The target is an ABM domain-containing protein from Sordariales.

Target sequence: MKFLALFLSTLLPFSNALGSRSTSASPYGVSLQATIQVAPENATRFIEIAKPIVAVPLCHFFELYQSLEDPGVISWVENWDATAEWLVNVQLPKEYYKGYLEATEPMYIRPREMKIVNRVGPPFAFYKSWNREA

Starting binder: LKELLKTTDDAIFALKEISQYGGTTEDLKDILEVLEEKYEESKAAGDETLVYVEDFAIGMTKDLIKDYEEEERAAAQ

Co-folded model of the target and the binder:
Amino acid sequence: MKFLALFLSTLLPFSNALGSRSTSASPYGVSLQATIQVAPENATRFIEIAKPIVAVPLCHFFELYQSLEDPGVISWVENWDATAEWLVNVQLPKEYYKGYLEATEPMYIRPREMKIVNRVGPPFAFYKSWNREA
Amino acid sequence: LKELLKTTDDAIFALKEISQYGGTTEDLKDILEVLEEKYEESKAAGDETLVYVEDFAIGMTKDLIKDYEEEERAAAQ
């Protein structure tokens, strides 16, 4: 119950943003983009607790970034083959986030920033290998 | 599979591989068994960070097993 209340409060600003957005869905899915700030000495612990996110099904891309200026500022991108509605109403409420949110949310110095945006798609979603000897 | 999974990181990597490329319900159950053993070890050691990591991975594994079993039942009708 307390965990569900915390998870729900995390989703409330997000639900409002979803409600005010147009219904022009992308056939290429959505990207969730987040930034948080923890004390610099907690950055490693946050990253360790977030590690299982790499195994979340239907998330086709995940990359975690750490600010050069403040090691406690961490951001990431998640690309989903899904609608924003599905992400907000089906994925994000999954119970397995409960421990992760319980552990990480008390670390935040300020509220998590979170956006869901449409993926524009090709040609803008590509990854190149860096292989100098090829 | 369980013999190759020595650490929590090994189990998470295996879970990632299955979530990306597919696998079997038996593989997922093996991963779950390892994660639950590591969870109990981490609790006994007082390693709260690993306990949170393992709890997260356990929950994902259980959710994926549920999906696989639902698909198996639907296919067997």

All structures and binding effects here are model predictions, so experiments could show something different.

## Variant 1

Is the binder's Phe13Glu + Leu64Gln variant worth pursuing for binding?

Prediction: Yes, it should bind better, and it becomes the template for further mutations. On binder helix 3, Leu64 only grazes target Pro57, whereas Gln64 rests against it. Glutamine may suit this loop by offering both packing surface and a polar tip. Position 13 makes no lasting target contact either way, but its contribution cannot be separated.

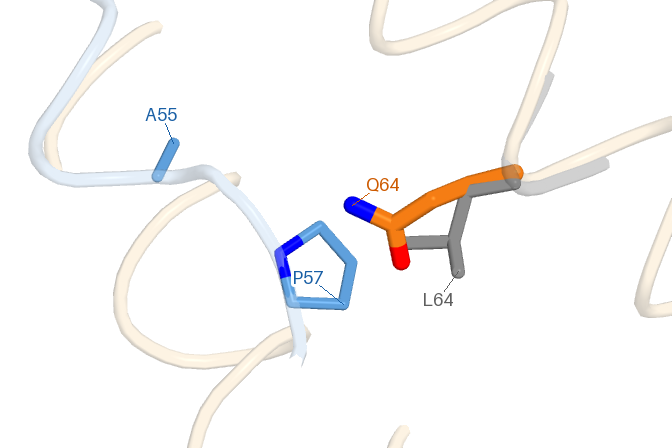
Leu64Gln beside target Ala55 and Pro57, with the old side chain gray, the new one orange and target residues blue. The close-ups each come from a single predicted structure, whose polar contacts are dashed; the text follows the consensus of the predictions, so the two can differ.

## Variant 2

How does Asp9Glu + Lys16Val + Gln64Tyr fare against the template?

Prediction: It fares worse. On binder helix 1, Asp9 forms a salt bridge with target Lys51, which the longer Glu9 only brushes. Val16 keeps the lysine's contacts with target Val54 and Ala55. Tyr64 adds a hydrogen bond to that alanine's backbone, while binder Tyr52 leaves target Gly99. The lost charge pair is a plausible cost.

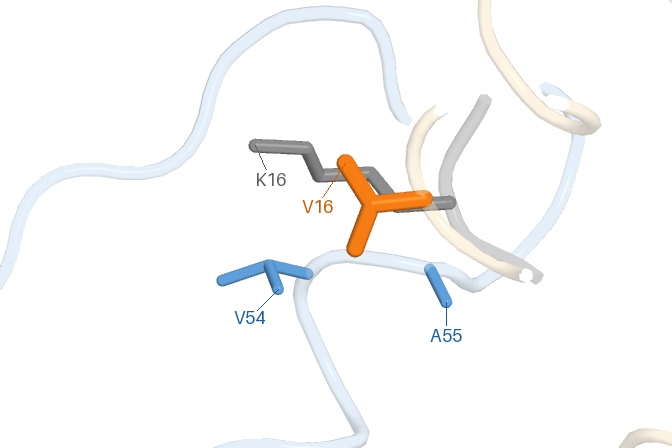
Lys16Val with target Val54 and Ala55.

## Variant 3

Does Leu15Met + Tyr52Ile + Ala75Arg hold the target more tightly?

Prediction: Seemingly yes, and it becomes the template. Ile52, on binder helix 3, keeps the tyrosine's contacts with target Ile49 and Ala103 but gives up target Gly99. A compact aliphatic group may fit these nonpolar helical residues better. Met15 lies against target Ala55 as leucine did, and position 75 stays off the interface, so the contacts show no obvious source for the gain.

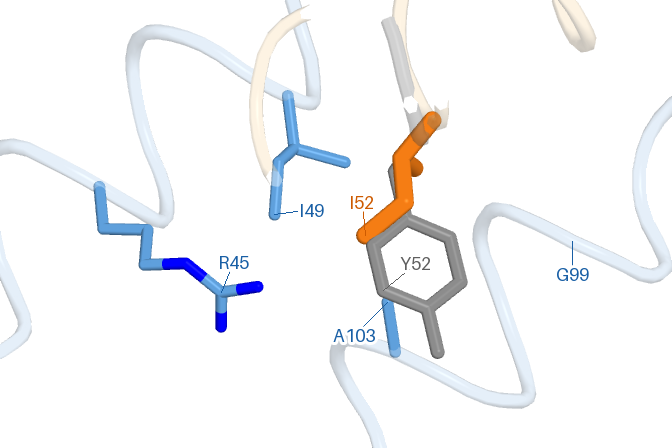
Tyr52Ile with target Arg45, Ile49, Gly99 and Ala103.

## Variant 4

Is this binder improved by Tyr21Asn + Glu41Lys + Glu71Met?

Prediction: It appears not; little changes, and the template stays. These positions, one on each binder helix, have no steady hold on the target before or after, which probably explains why even a charge reversal is tolerated.

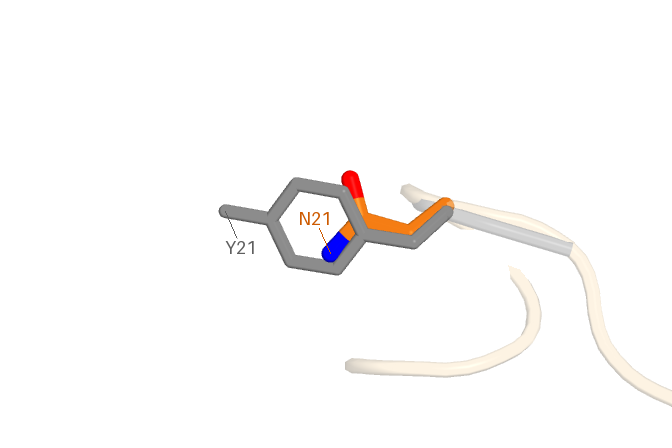
Tyr21Asn, with no target residue near enough to draw.

## Variant 5

Does Ile18Val + Tyr21Asn + Glu41Lys bring about stronger binding?

Prediction: No; computed binding roughly matches the template's. Shortening Ile18 on binder helix 1 neither makes nor breaks a steady target contact, and the other two positions again stay clear.

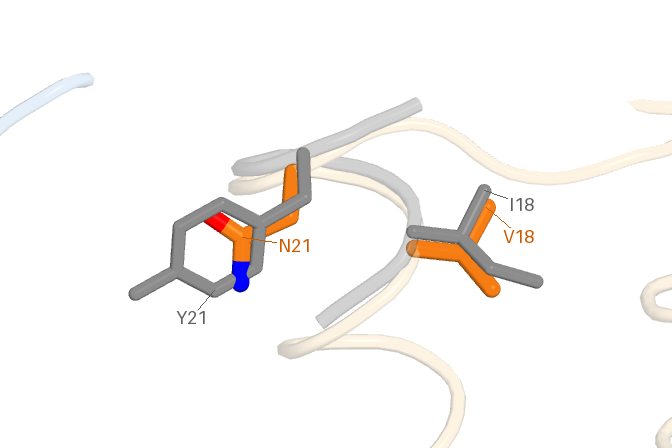
Ile18Val and Tyr21Asn, with no target residue within drawing range.

## Variant 6

Does Leu50Glu + Phe56His make this binder stickier?

Prediction: No, less sticky. Phe56, on binder helix 3, nestles among target Pro52, Ile53, Tyr96, Tyr97 and Tyr100. The smaller, more polar histidine loses the isoleucine contact and probably suits this largely hydrophobic pocket less well. Binder Gln64 also slips off target Pro57. Neither Leu50 nor Glu50 engages the target.

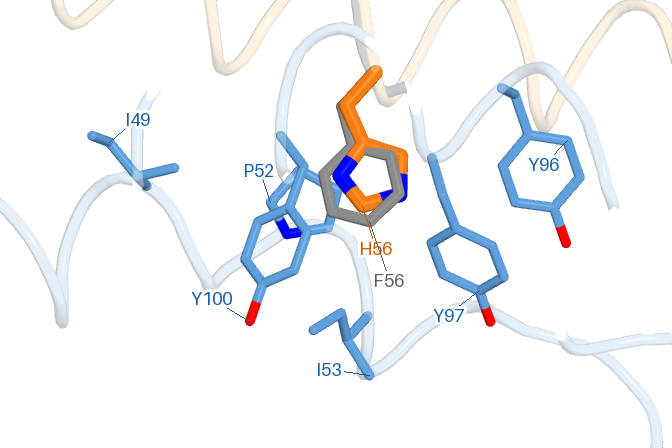
Phe56His among target Ile49, Pro52, Ile53, Tyr96, Tyr97 and Tyr100.

## Variant 7

Is Lys16Gln + Phe56Met + Gly59Glu worth pursuing for binding?

Prediction: No, it should bind far worse. Gln16 and Met56 keep their predecessors' partners, and Glu59 presses on target Tyr96, which glycine hardly reached. Lost contacts therefore do not explain the drop. Flexible methionine may fill the pocket less well than a flat ring, or glutamate may be poorly placed against the tyrosine.

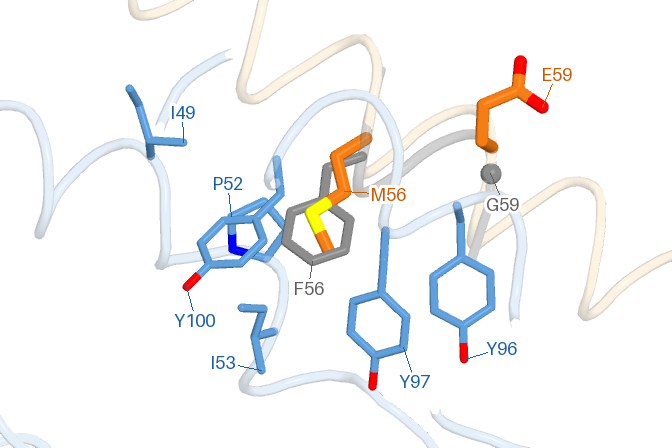
Phe56Met and Gly59Glu near target Pro52, Ile53, Tyr96, Tyr97 and Tyr100.

## Variant 8

How does Ile12Thr + Asp63Tyr + Gln64Met compare with the template?

Prediction: It fares worse. Ile12, on binder helix 1, sits against target Pro52, which the smaller, polar threonine only skims. Binder Ala57 loses that proline too. Tyr63 still meets target Lys94 and Tyr96, but a hydrogen bond replaces aspartate's salt bridge to the lysine. Met64 keeps target Pro57. Both the looser packing and the missing charge could matter.

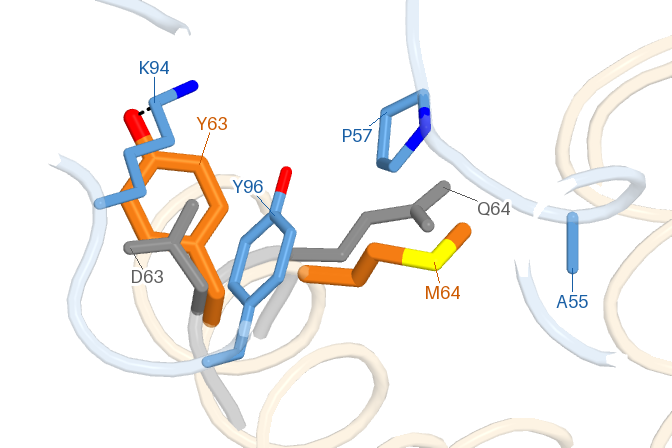
Asp63Tyr and Gln64Met with target Ala55, Pro57, Lys94 and Tyr96.

## Variant 9

Does Ile12Phe + Ala57Phe + Met60Phe grip the target more tightly?

Prediction: Seemingly not; its grip loosens. Binder Phe57 and Phe60 newly reach target Pro57, but Phe60 leaves target Pro52 and Phe12 scarcely meets it. Despite some new contacts elsewhere, binder Asp9 loses its salt bridge, and binder Met15 and Lys16 lose target Ala55 and Val54, respectively. Three rings around one proline may crowd the interface and displace helix 1.

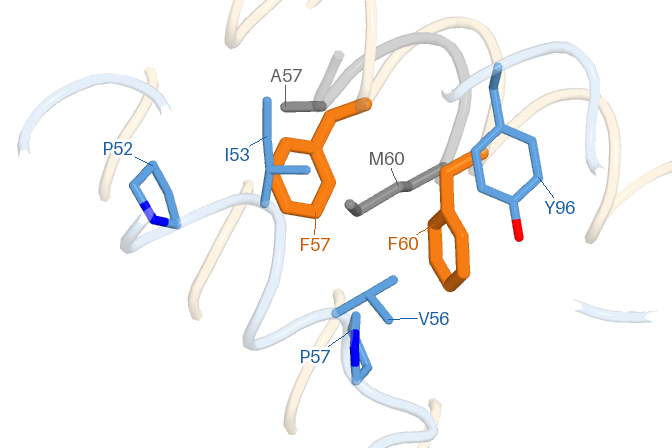
Met60Phe and Ala57Phe with target Pro52, Ile53, Val56, Pro57 and Tyr96.

## Variant 10

Is this binder improved by Ile12Val + Lys16Asp + Ile52Tyr?

Prediction: It appears not; computed binding worsens sharply. All three positions keep their partners, so the contacts leave this unexplained. Valine offers less surface to target Pro52, aspartate puts a negative charge near nonpolar target Val54 and Ala55, and binder Tyr52 reverses part of variant 3. Any of these could contribute.

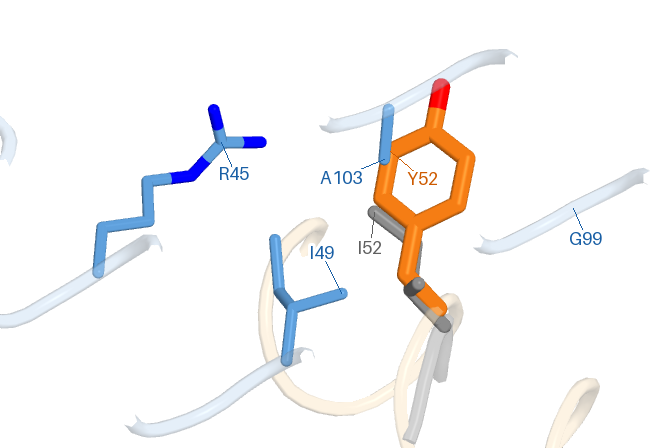
Ile52Tyr with target Arg45, Ile49, Gly99 and Ala103.

## Variant 11

Does Leu1Met + Leu4Lys + Val53Ile bring about stronger binding?

Prediction: No; expected binding is about the same. Binder Val53 touches target Pro52, and isoleucine extends that reach to target Glu48 and Ile49. There seems to be room for the extra carbon but little reward. Positions 1 and 4, in the binder's opening loop, stay off the target.

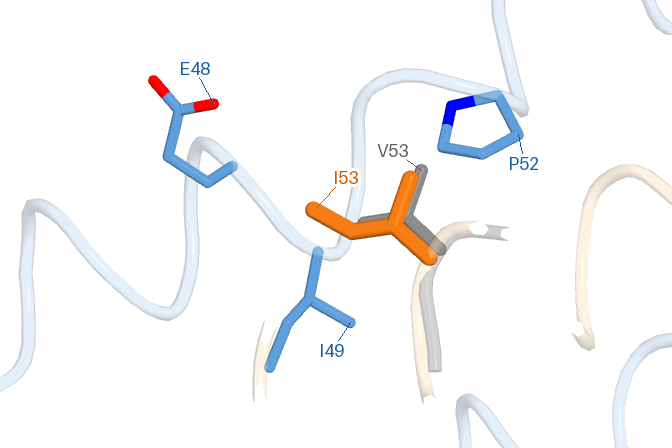
Val53Ile with target Glu48, Ile49 and Pro52.

## Variant 12

Does Glu48Pro + Asp55Trp + Phe56Arg make this binder stickier?

Prediction: No, about equally sticky. Binder Arg56 gives up target Pro52 and Tyr100, but keeps target Ile53, Tyr96 and Tyr97 and hydrogen-bonds to the backbone of target Ile49 and Lys51. Binder Trp55 adds packing on target Tyr96, while binder Pro48 loses a faint contact with target Arg45. Neighboring contacts shift too. The new interactions may compensate for the missing phenylalanine.

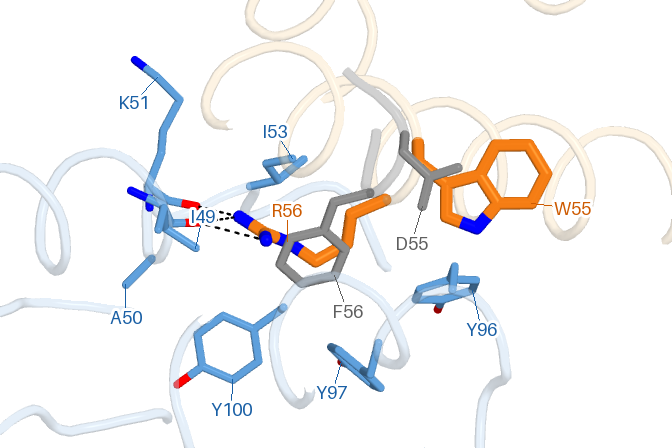
Phe56Arg and Asp55Trp with target Ile49, Lys51, Ile53, Tyr96, Tyr97 and Tyr100.

## Variant 13

Is Lys16Ile + Ser19Phe + Gln64Tyr worth pursuing for binding?

Prediction: No, it should bind much worse. Ile16 and Tyr64 keep the existing contacts. At position 19 on binder helix 1, phenylalanine presses against target Ala55 and Pro57, which serine merely brushes. Two rings may be too much for this loop, although the contacts do not identify a cause.

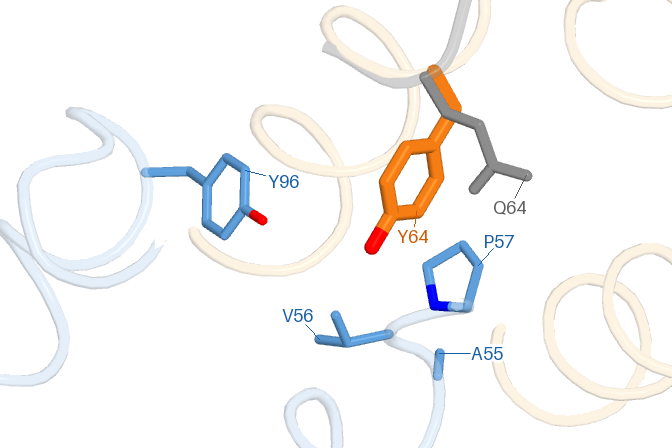
Gln64Tyr with target Ala55, Val56, Pro57 and Tyr96.

## Variant 14

How does Glu48Arg + Phe56Ala + Gly59Met fare against the template?

Prediction: It fares far worse. Binder Ala56 only grazes target Pro52 and Tyr96, leaving the pocket largely empty, and binder Ala57 loses the proline. Binder Arg48 makes no steady contact. Met59 reaches target Glu95 and Tyr96, and binder Ser19 gains backbone hydrogen bonds, but these apparently cannot make up for the ring.

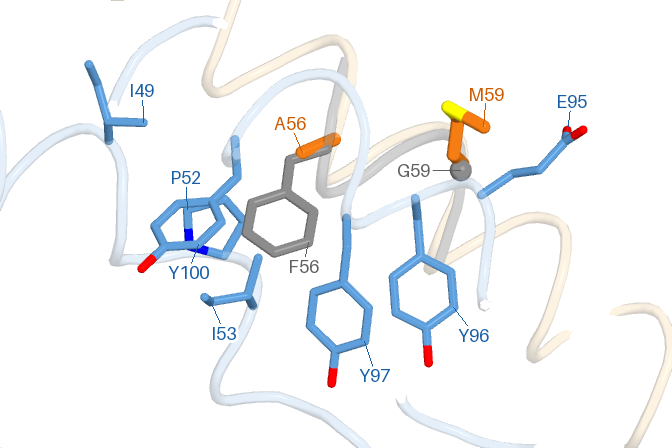
Phe56Ala and Gly59Met near target Pro52, Ile53, Glu95, Tyr96, Tyr97 and Tyr100.

## Variant 15

Does Asp9Thr + Ser19Leu + Glu48Val hold the target more tightly?

Prediction: Seemingly not; its grip loosens greatly. Thr9 trades the salt bridge to target Lys51 for a hydrogen bond. Leu19 leans on target Ala55 and Pro57, while binder Val48, like the glutamate, hardly reaches target Arg45. The lost charge echoes variant 2 and the bulk at 19 echoes variant 13, so both are suspects.

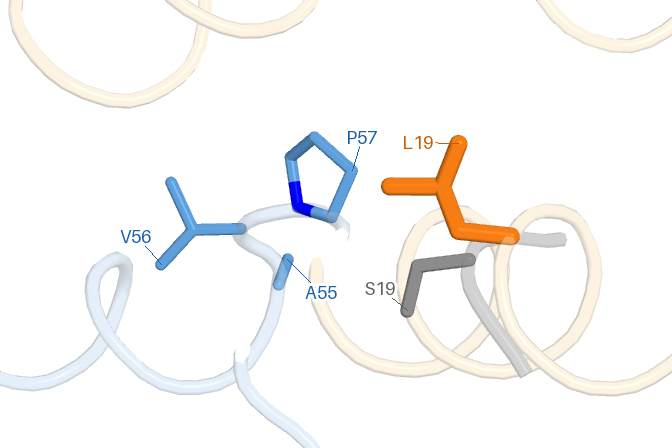
Ser19Leu with target Ala55, Val56 and Pro57.

## Variant 16

Is this binder improved by Tyr21Asn + Ile52Ala + Phe56Thr?

Prediction: It appears not; computed binding worsens. Binder Ala52 keeps target Ile49 but no longer reaches target Ala103. Binder Thr56 hydrogen-bonds to the backbone of target Tyr100, yet packs only against target Pro52, which binder Ala57 loses. Asn21 stays away. The smaller side chains probably bury too little nonpolar surface.

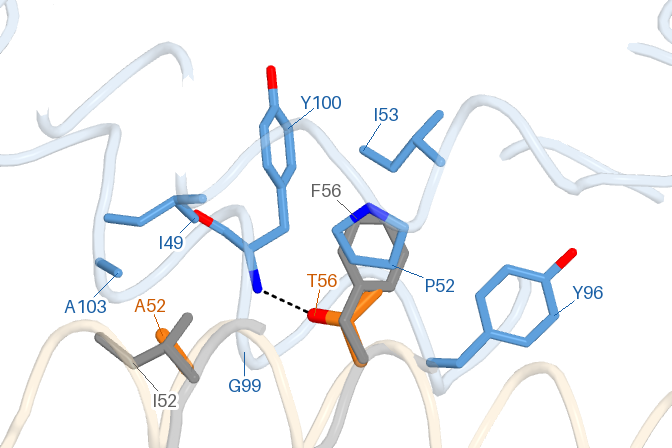
Phe56Thr and Ile52Ala near target Ile49, Pro52, Ile53, Tyr96, Tyr100 and Ala103.

## Variant 17

Does Asp27Glu + Glu41Lys bring about stronger binding?

Prediction: No; modelled binding stays near the template's. Both positions lie on binder helix 2 and make no lasting target contact. Binder Ile12 picks up target Lys51, without evident benefit.

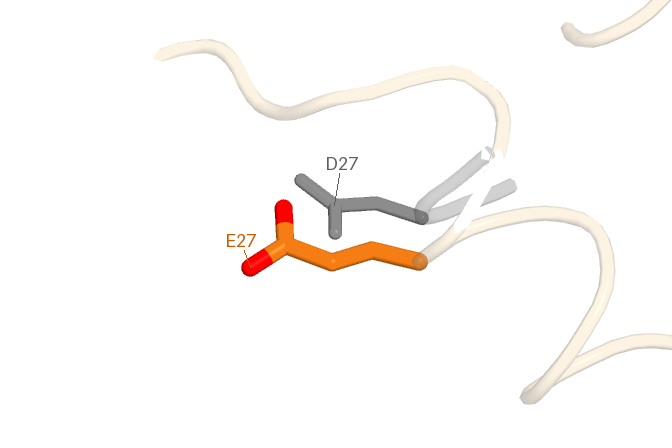
Asp27Glu, with no target residue close enough to show.

## Variant 18

Does Tyr21Asn + Val34Phe + Met60Ile make this binder stickier?

Prediction: Yes, stickier, and it becomes the template. Ile60, on binder helix 3, keeps methionine's contacts with target Pro52, Val56 and Tyr96, and its stiffer, branched shape may fit them more snugly. Positions 21 and 34 stay off the target, though Phe34 could act indirectly. Binder Lys16 loses target Ala55, and binder Ile12 gains target Lys51, as it also does in unimproved variants. The contacts do not settle which mutation helps.

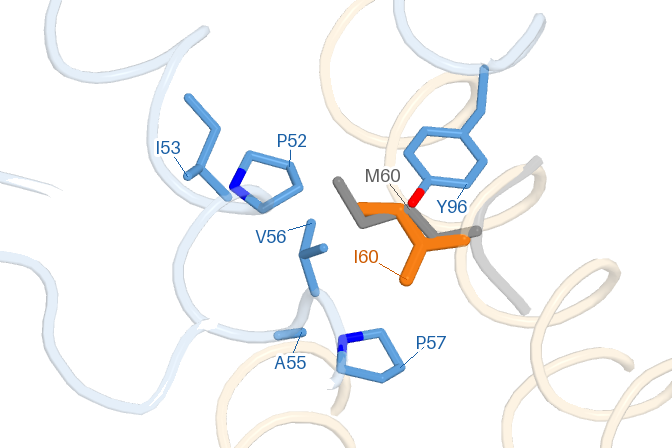
Met60Ile with target Pro52, Ile53, Ala55, Val56, Pro57 and Tyr96.

## What the predictions favor

Variant 18 is the best design overall, predicted to bind far better than the start through a confidently modelled interface. It carries Phe13Glu + Leu15Met + Tyr21Asn + Val34Phe + Tyr52Ile + Met60Ile + Leu64Gln + Ala75Arg.

Final binder: LKELLKTTDDAIEAMKEISQNGGTTEDLKDILEFLEEKYEESKAAGDETLVIVEDFAIGITKDQIKDYEEEERARAQ

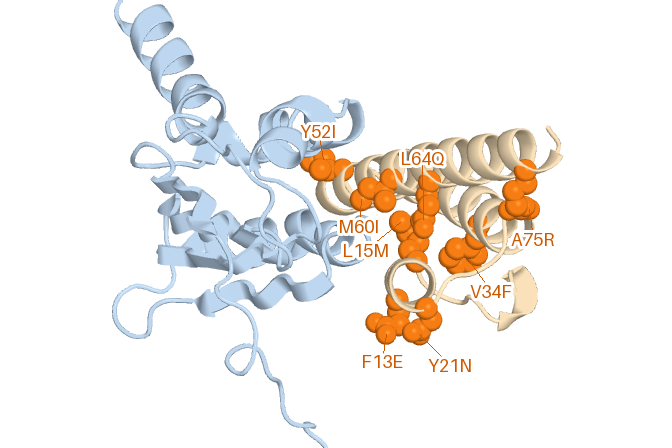
The final complex, with the target pale blue, the binder pale orange and side chains that differ from the start as orange spheres.

Because mutations come in groups, preferences at single positions are inferences. The predictions favor a hydrophobic center, with binder Phe56 filling the pocket of target Pro52, Ile53, Tyr96, Tyr97 and Tyr100. Only arginine, accompanied by binder Trp55 and Pro48, replaces it without a predicted loss. Binder Ile12, Val53, Ala57 and Ile60 surround target Pro52 with small or medium aliphatic groups, while binder Ile52 covers target Ile49 and Ala103.

Around this center, the predictions favor binder Asp9 and Asp63 pairing with target Lys51 and Lys94, and binder Met15, Lys16 and Gln64 lying against target Ala55, Val54 and Pro57, respectively. Binder Thr49, never varied, hydrogen-bonds to target Arg45.

The changes to avoid in the binder are those that recur or cluster in variants predicted to be weaker: shrinking Phe56, removing either salt bridge, replacing Lys16, enlarging Ser19 or Gly59, and crowding the target's prolines with extra aromatic rings.